# Design review: a minibinder for TraO

The target is the conjugative transposon protein TraO from Tenacibaculum, and the sequence used here may represent one domain of it.

Target sequence: MSYTLRKILLGLILIFYIPISHGQSNKSVSALAGYTDNGISTFVSFSYSLDDIKYNFFELGMYSGYLNEQQTNYDIDVTIHTATLGYFKRLEFLSTHNGLILTFAGLGGVLGNESINGGNSDLPNGALITSKGGSIYGGFAAIHTNLYLTNRLSLLGRYTHFYHVNSEIGKSKFMIGLGLRYVLY

The starting binder, a 90-residue minibinder: SNVSVTVNADEPFPQIEIVSKEDLLIDYLRAIIEILEDPKYSDYTIIVPAPNPENREKIRQVVEPLLDGDKEKALEVARKLLEEAEEEAQ

This is the structural model for those sequences.
Amino acid sequence: MSYTLRKILLGLILIFYIPISHGQSNKSVSALAGYTDNGISTFVSFSYSLDDIKYNFFELGMYSGYLNEQQTNYDIDVTIHTATLGYFKRLEFLSTHNGLILTFAGLGGVLGNESINGGNSDLPNGALITSKGGSIYGGFAAIHTNLYLTNRLSLLGRYTHFYHVNSEIGKSKFMIGLGLRYVLY
Amino acid sequence: SNVSVTVNADEPFPQIEIVSKEDLLIDYLRAIIEILEDPKYSDYTIIVPAPNPENREKIRQVVEPLLDGDKEKALEVARKLLEEAEEEAQ
Repeated sequence: MSYTLRKILLGLILIFYIPISHGQSNKSVSALAGYTDNGISTFVSFSYSLDDIKYNFFELGMYSGYLNEQQTNYDIDVTIHTATLGYFKRLEFLSTHNGLILTFAGLGGVLGNESINGGNSDLPNGALITSKGGSIYGGFAAIHTNLYLTNRLSLLGRYTHFYHVNSEIGKSKFMIGLGLRYVLY
Repeated sequence: SNVSVTVNADEPFPQIEIVSKEDLLIDYLRAIIEILEDPKYSDYTIIVPAPNPENREKIRQVVEPLLDGDKEKALEVARKLLEEAEEEAQ
């Protein structure tokens, strides 16, 4: 394949990405809400790329999870607040060639706090519980799918699997979420 | 048996409920000690549903060290309280 033909093919590939995005963009913010085990969760993040966020990015995020277990005589409230830092790379085979739908896989670290019953041994109705939570750390893996609605705004779907090494409430947790991603200059 | 121990390994977290049919302090303390001594349950949370107020306050003395992660202190307190309860039952 000649050098000129190869450049033409690369140019055509890049053109399929242009209709939804102008110029390079290094930064974005995202907000998601979703489901976690026996509860709901939220995730907000800032992403930065040395190149373009359409190909790869670093992500700094804040996760909040609100879990509840109901028993006949008492409820156990569990809250989780963590900061995340990760790296995401585009999965080309799960992304469209025109750049409308982009799918990423990512890995990262997690640091934060879990709280059982607000740190109180007293449950409703006089029950006692022997755990209160504490600081947690670990990692995460995620699949992040992005559908552009405009040049700056995207609909975001995400599955995150957390592993909290020292968690008192279980080491593996997940979030399935939907939200929005907004590109910054 | 006068004691019911319910083990939930996963949801929303690993936990063990201890119920005494007659609400006897001895039942609670024996079950707590057995669980704390068993390495299988080292990551489990213990829940005691609705003990009477007198038993609740004594069990709280065992719970407080556990909240701080001091399992050895909790066992020491639990064994002391069990000995006292067994003598009162005579």

The site combines strands and loops. The binder's third strand pairs with the target backbone at Leu128 and Thr130, while its second helix lies over those residues and reaches target Ser121, Asp122 and Lys132. A binder loop and the second strand meet a region where hydrophobic target residues, including Tyr74, Ile76 and Ile169, sit near the acidic Asp37 and Glu69.

All structures and effects on binding described here are computed, and none has been tested by experiment. Each mutant is made from and compared with the baseline, the best design up to that point.

## The second strand and the end of the second helix

E17Q removes the charge from a second-strand glutamate that hydrogen-bonds to target Tyr74. The mutant ranks level with the starting design and is not kept. Gln17 preserves the bond and also rests against the ring, suggesting that this contact does not need a negative charge.

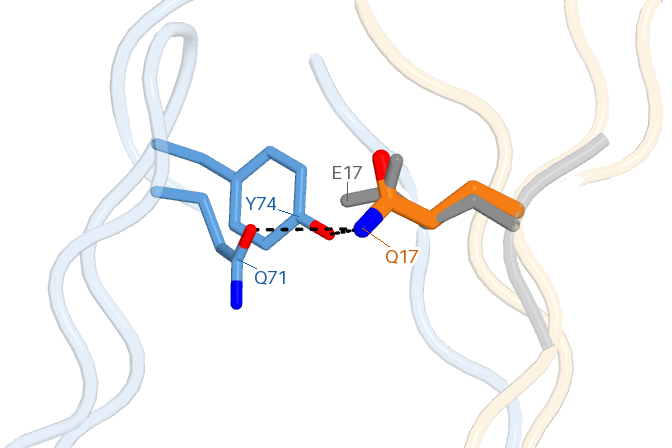
E17Q beside target Gln71 and Tyr74, with the old side chain in gray, the new one in orange and target residues in blue. Here and below, any dashes link polar atoms that lie close in one sampled model; the text counts only contacts that most of the models share.

L67R replaces a second-helix leucine that lies against target Ser121, Thr130, Ser131 and Lys132. The mutation is computed to be favorable and enters the baseline. Arg67 keeps most of that packing and hydrogen-bonds to the backbone of target Gly119, Ile129 and Ser131, probably because its guanidinium group can serve carbonyls that leucine cannot. Elsewhere, binder Gln15, Ala50 and Arg60 gain hydrogen bonds to target Gln71, Gly126 and Ser121, respectively.

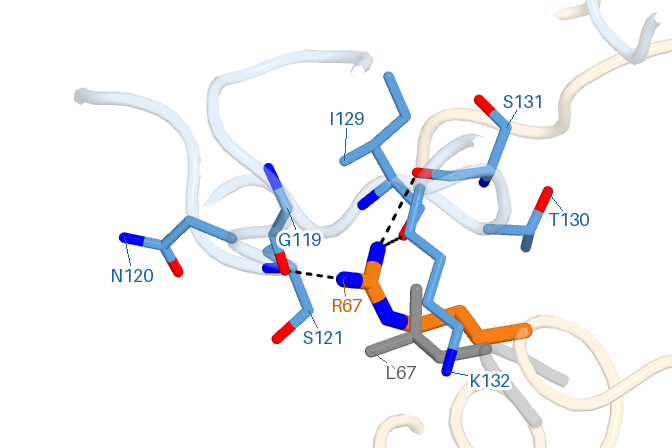
L67R among target Gly119, Ser121 and Ile129 through Lys132.

## The third strand and the loop before the second strand

I46K/P49Y alters the third strand, where binder Ile46 pairs with and packs against target Thr130, and binder Pro49 only grazes target Gly126 and Ala127. Predicted binding is essentially unchanged, so the baseline stays. Lys46 retains the isoleucine's contacts, as might be expected where the hydrogen bonds use the backbone. Tyr49 meets target Asn125 and Ala127, while binder Gln15 loses its bond to target Gln71.

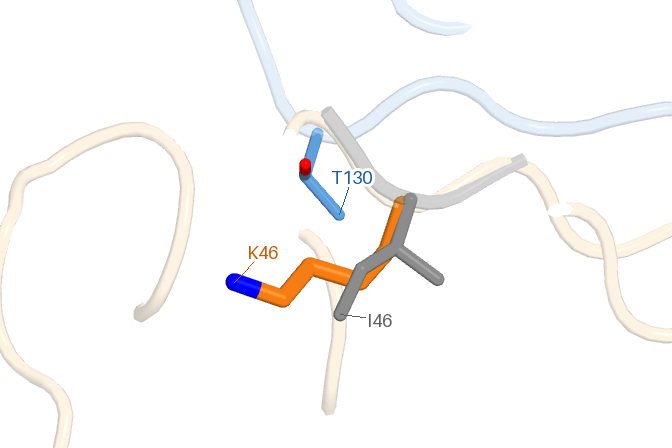
I46K next to target Thr130.

P12Y/V48I changes a loop proline that contacts target Glu69 and a strand valine whose backbone pairs with target Leu128. This mutant scores above the baseline, and both mutations are carried forward. Tyr12 lies against target Asp37, Ser172, Lys173 and Phe174, and Ile48 keeps the pairing, although binder Ile47 loses contact with target Ile129. The new packing or a less constrained loop could explain the gain, but this comparison cannot separate the mutations.

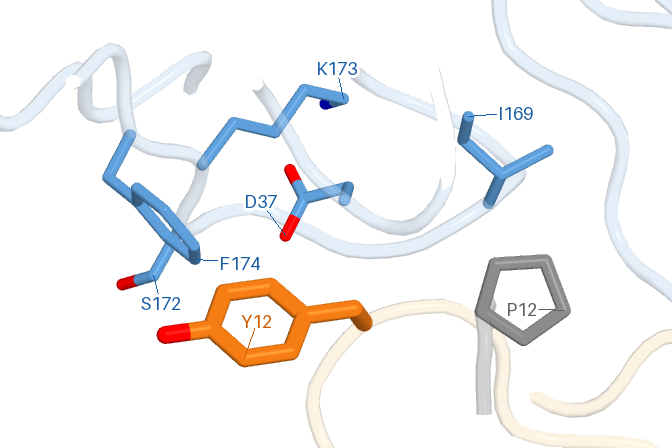
P12Y near target Asp37, Ile169 and Ser172 through Phe174, with the old binder laid onto the new pose.

Y12S/I48V removes that tyrosine ring from the target surface and restores valine opposite target Leu128. It ranks about the same and is set aside. Ser12 hydrogen-bonds to target Glu69 and, through its backbone, to target Lys173, while the strand pairing persists. Since neither larger side chain seems necessary, the earlier gain may owe more to losing proline than to adding tyrosine.

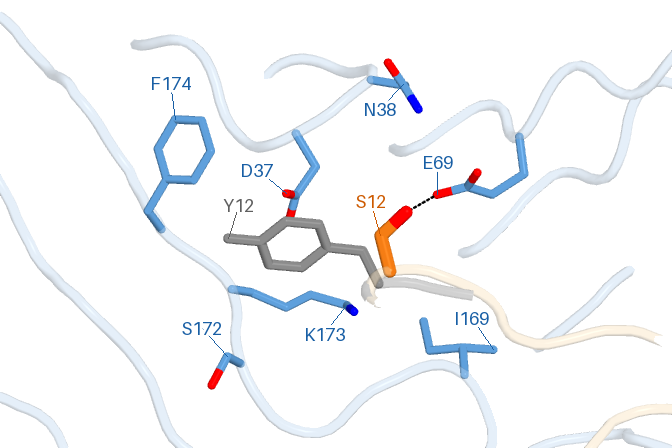
Y12S with target Asp37, Glu69, Lys173 and their neighbors.

F13M replaces a loop phenylalanine that packs against target Glu69, Ile76 and Ile169 and shares a backbone hydrogen bond with the last. The change is computed to be neutral and is not adopted. Met13 touches the same residues without that bond, while binder Tyr12 gains a backbone bond to target Gly170 and contact with target Leu67. A flexible hydrophobic side chain can apparently stand in for the ring.

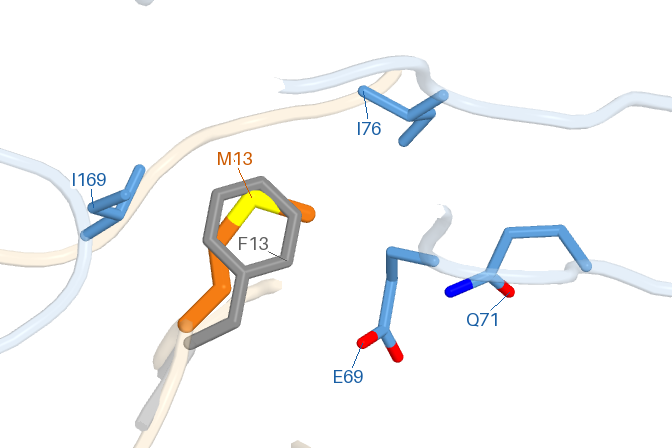
F13M facing target Glu69, Gln71, Ile76 and Ile169.

## The helix face and the region around target Tyr74 and Ile169

E17L/R67N changes binder Glu17, now only brushing target Asn73 and Tyr74, together with the arginine that bonds to the backbone of target Gly119, Ile129 and Ser131. The mutant ranks far worse. Asn67 keeps only the Ser131 bond among these, Leu17 hardly reaches target Tyr74, and binder Arg60 loses its bond to target Ser121. Asparagine is probably too short to replace arginine, though E17L may share the blame.

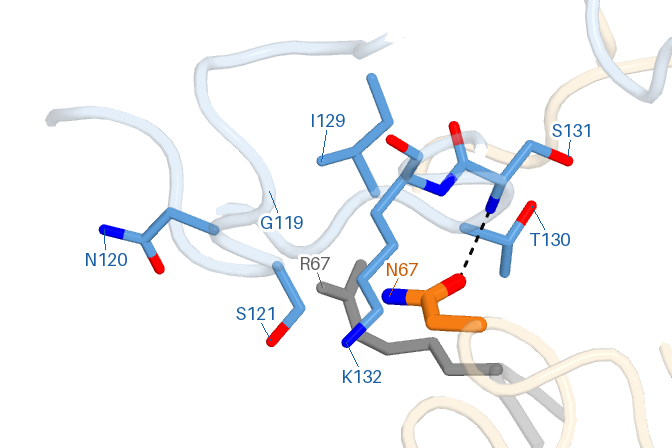
R67N beside target Gly119 through Ser121 and Ile129 through Lys132.

F13M/P14Y changes both the phenylalanine against target Ile76 and Ile169 and the adjacent proline, which skims Ile169. The pair is expected to reduce affinity. Met13 still meets both isoleucines, but Tyr14 finds no lasting contact. Because F13M alone is neutral, P14Y is the likelier cause, perhaps because this proline helps shape the loop.

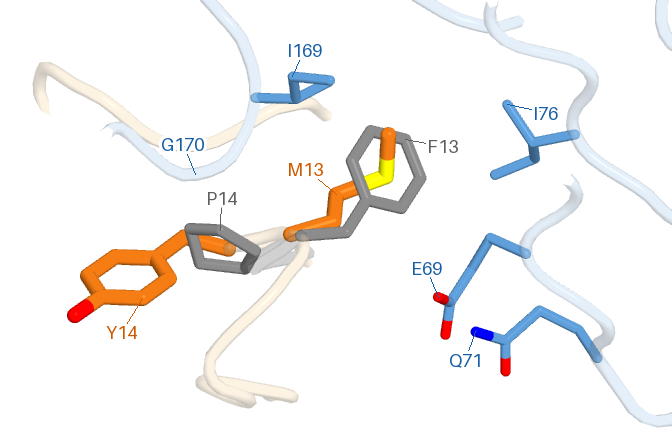
F13M/P14Y near target Glu69, Gln71, Ile76, Ile169 and Gly170.

V63Y/R67L enlarges a helix valine seated on target Leu128 and Thr130 and returns the backbone-binding Arg67 to leucine. By the model, this mutant is far less likely to bind. It cannot be placed reliably on the target, so its contacts offer no explanation. Leucine gives up the arginine's hydrogen bonding, and tyrosine may be too bulky for the space under the helix.

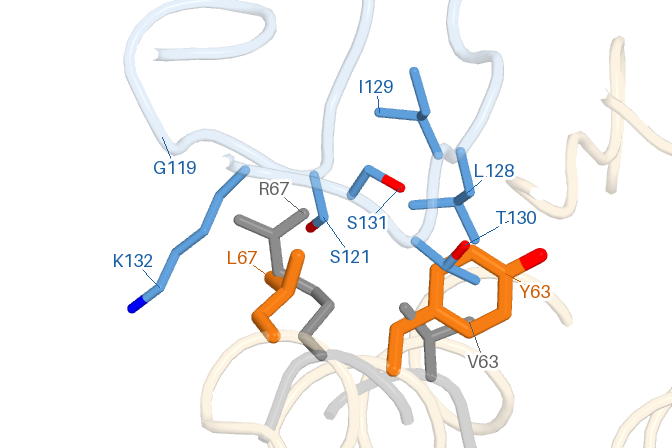
V63Y/R67L with target Gly119, Ser121 and Leu128 through Lys132.

F13M/R60V combines the methionine swap near target Ile76 with removal of a helix arginine that forms a salt bridge to target Asp122, bonds to Ser121 and leans on Leu128. It scores far below the baseline. Met13 preserves the packing, but Val60 keeps only the Leu128 contact, and binder Ala50 loses its backbone bond to target Gly126. With F13M neutral alone, the lost polar contacts of Arg60 are the probable cause.

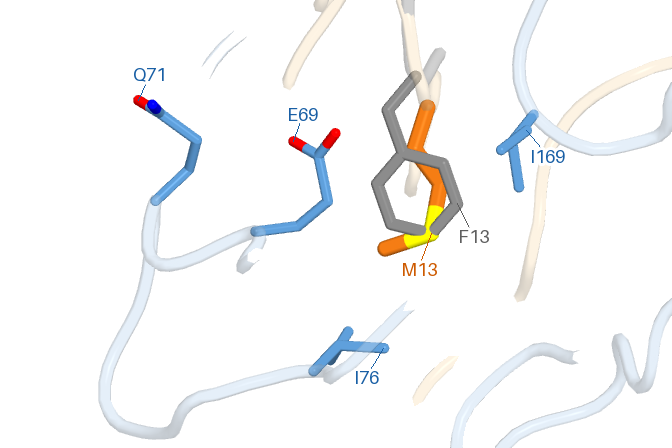
F13M, from F13M/R60V, beside target Glu69, Gln71, Ile76 and Ile169.

R56H replaces a helix arginine that covers target Gly126 and Leu128 and hydrogen-bonds to the Gly126 backbone. The ranking hardly moves, and the baseline keeps arginine. His56 holds that bond and the Leu128 contact and adds a bond to target Asp122, although binder Ala50 loses its backbone pairing. A shorter polar side chain seems able to do similar work here.

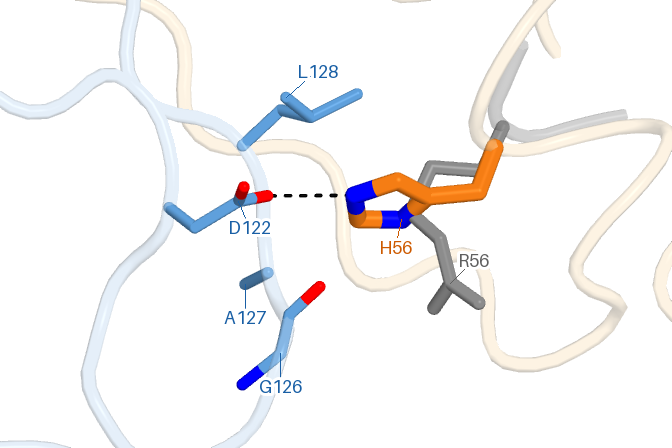
R56H among target Asp122, Gly126, Ala127 and Leu128.

Y12D/R67L replaces the tyrosine lying against target Asp37 and Ser172 through Phe174, along with the arginine bonded to the target backbone. The combination is computed to be unfavorable. Asp12 only grazes target Gly170 and Lys171, binder Leu67 packs without hydrogen bonds, and binder Arg60 loses contact with target Ser121 and Leu128. Undoing L67R could suffice to explain this, so the effect of aspartate remains uncertain.

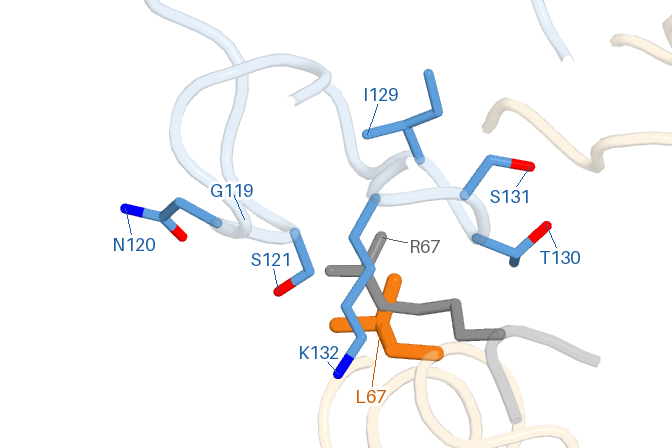
R67L beside target Gly119 through Ser121 and Ile129 through Lys132.

## The binder strands and their flanking loops

D43E/T45D alters a loop aspartate in marginal contact with target Glu168 and a third-strand threonine that touches target Ile129 and hydrogen-bonds to Ser131. The mutant ranks worse. Glu43 has no stable partner, while Asp45 loses the bond and the Ile129 contact and sits close to target Glu168. Charge repulsion plausibly adds to the cost of those lost contacts.

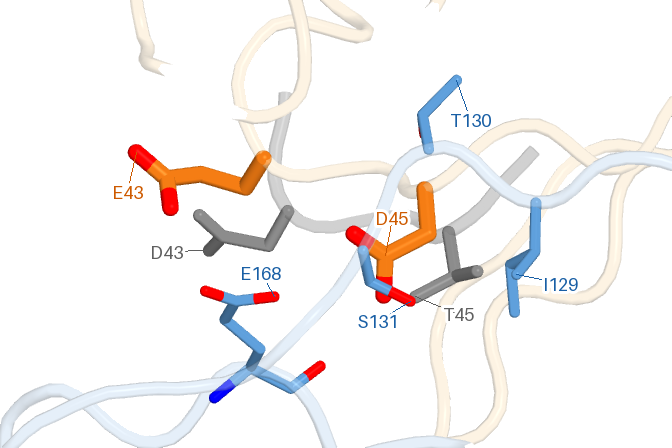
D43E/T45D near target Ile129, Thr130, Ser131 and Glu168.

Y12S/A50V trims the tyrosine beside target Asp37 and Phe174 and enlarges a loop alanine whose backbone pairs with target Gly126. Expected affinity is about the same, and neither mutation is kept. Ser12 makes only glancing contacts, Val50 preserves the backbone bond, and binder Pro49 settles against target Ala127. The tyrosine ring again appears dispensable.

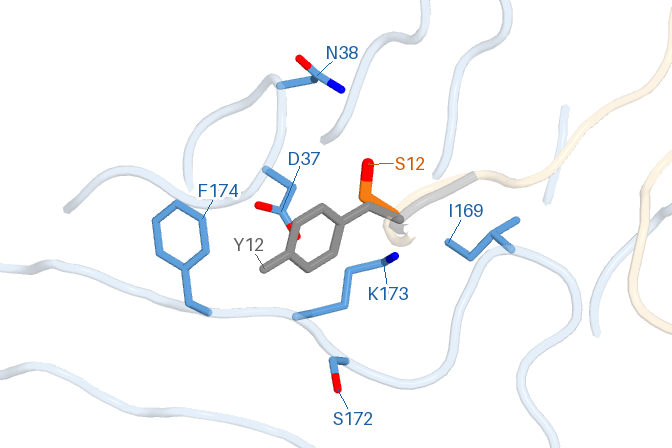
Y12S with target Asp37, Asn38, Ile169 and Ser172 through Phe174.

Q15K/P49F changes a second-strand glutamine bonded to target Gln71 and the third-strand proline that scarcely reaches target Tyr74, Gly126 and Ala127. The pair is expected to enhance affinity and joins the baseline. Lys15 forms a salt bridge with target Glu69 while staying against Gln71, and Phe49 packs against target Tyr74 and Ala127. Binder Tyr12 now meets target Asn38, Leu67 and Ile169. Charge pairing and aromatic packing may both help, but neither is isolated, and the neutral I46K/P49Y cautions against crediting the ring alone.

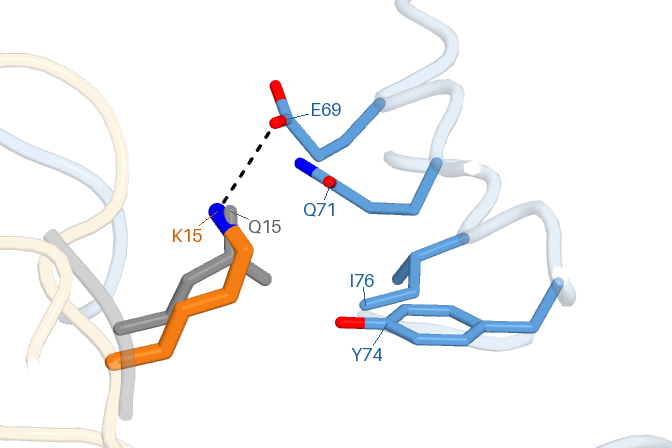
Q15K facing target Glu69, Gln71, Tyr74 and Ile76.

## The hydrophobic patch and the ends of the helix face

F13G/R56A strips away the ring against target Glu69, Ile76 and Ile169 and shortens the arginine lying over target Gly126 and Leu128. The mutant scores below the baseline. Both new residues make only faint contact, and binder Tyr12 loses its recently gained packing. Reduced surface burial is the likely reason, though the share of each mutation is unknown.

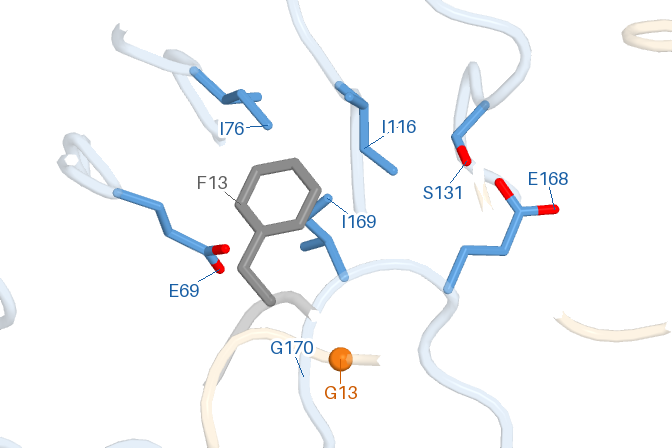
F13G with target Glu69, Ile76, Ile116, Ile169 and nearby residues.

L66G/R67P replaces a helix leucine resting on target Thr130 and the neighboring arginine that bonds to the target backbone. The model makes this mutant less likely to bind. Neither new residue holds a contact with the target, and binder Asp68 loses its salt bridge to target Lys132. Glycine and proline both tend to destabilize helices, which may compound the loss of the side chains.

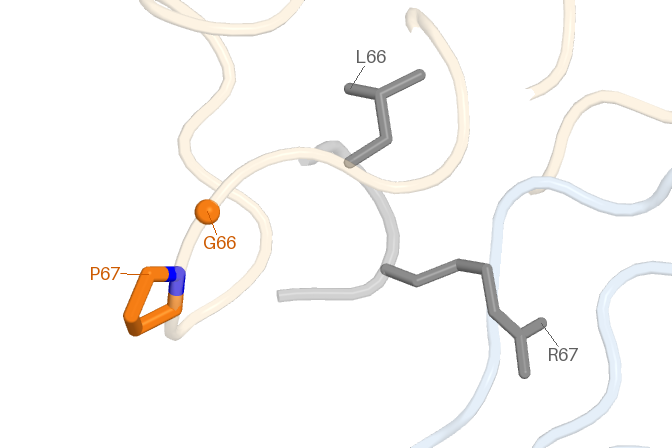
L66G/R67P with the old binder laid onto the new pose and no target residue near enough to draw.

F13K puts a charged side chain in place of the phenylalanine against target Glu69, Ile76 and Ile169. It is computed to be unfavorable. Lys13 forms a salt bridge with Glu69 but leaves both target isoleucines and loses the backbone bond, while binder Lys15 stops packing against that glutamate. Given that methionine is tolerated, this position seems to need hydrophobic contact more than a charge pair.

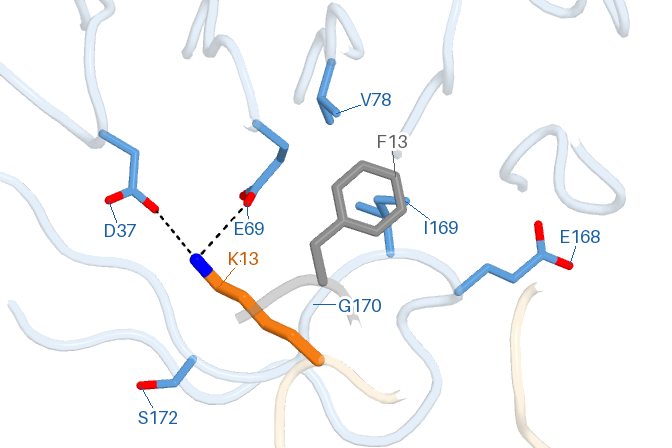
F13K near target Asp37, Glu69, Val78, Ile169 and their neighbors.

## The interface as a whole

The best design carries P12Y/Q15K/V48I/P49F/L67R. It ranks far better than the starting design, and its interface is predicted with confidence.

Final sequence: SNVSVTVNADEYFPKIEIVSKEDLLIDYLRAIIEILEDPKYSDYTIIIFAPNPENREKIRQVVEPLRDGDKEKALEVARKLLEEAEEEAQ

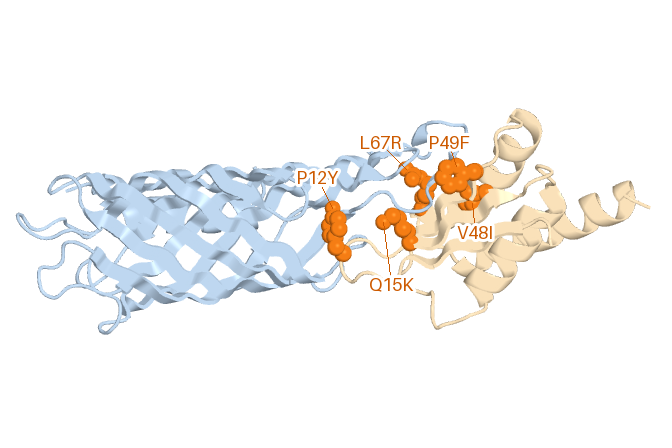
The whole final complex, with the target in pale blue, the binder in pale orange and side chains that differ from the start as orange spheres.

The predictions favor a binder that pairs its backbone at positions 46, 48 and 50 with target Thr130, Leu128 and Gly126, and the side chains tried at those positions appear tolerated. Alongside, the helix does best with long hydrogen-bond donors: Arg67 for the target backbone, the only gain traced to a single mutation, and Arg60 for target Ser121 and Asp122. Binder position 56 accepts arginine or histidine, while aliphatic Ile59, Val63 and Leu66 cover target Leu128 and Thr130.

Across the site, the predictions favor a sizable hydrophobic residue, phenylalanine or methionine, at binder position 13 against target Ile76 and Ile169. Binder Lys15 near target Glu69 and binder Phe49 against target Tyr74 are favored as a pair, and position 12 takes tyrosine or serine.

The model argues against a charge at binder position 13 and against shortening Arg60 or Arg67. On the less certain evidence of double mutants, it also disfavors glycine at position 13, replacing Pro14, an acid at position 45 near target Glu168, a bulky ring at position 63, and glycine or proline in the contacting helix.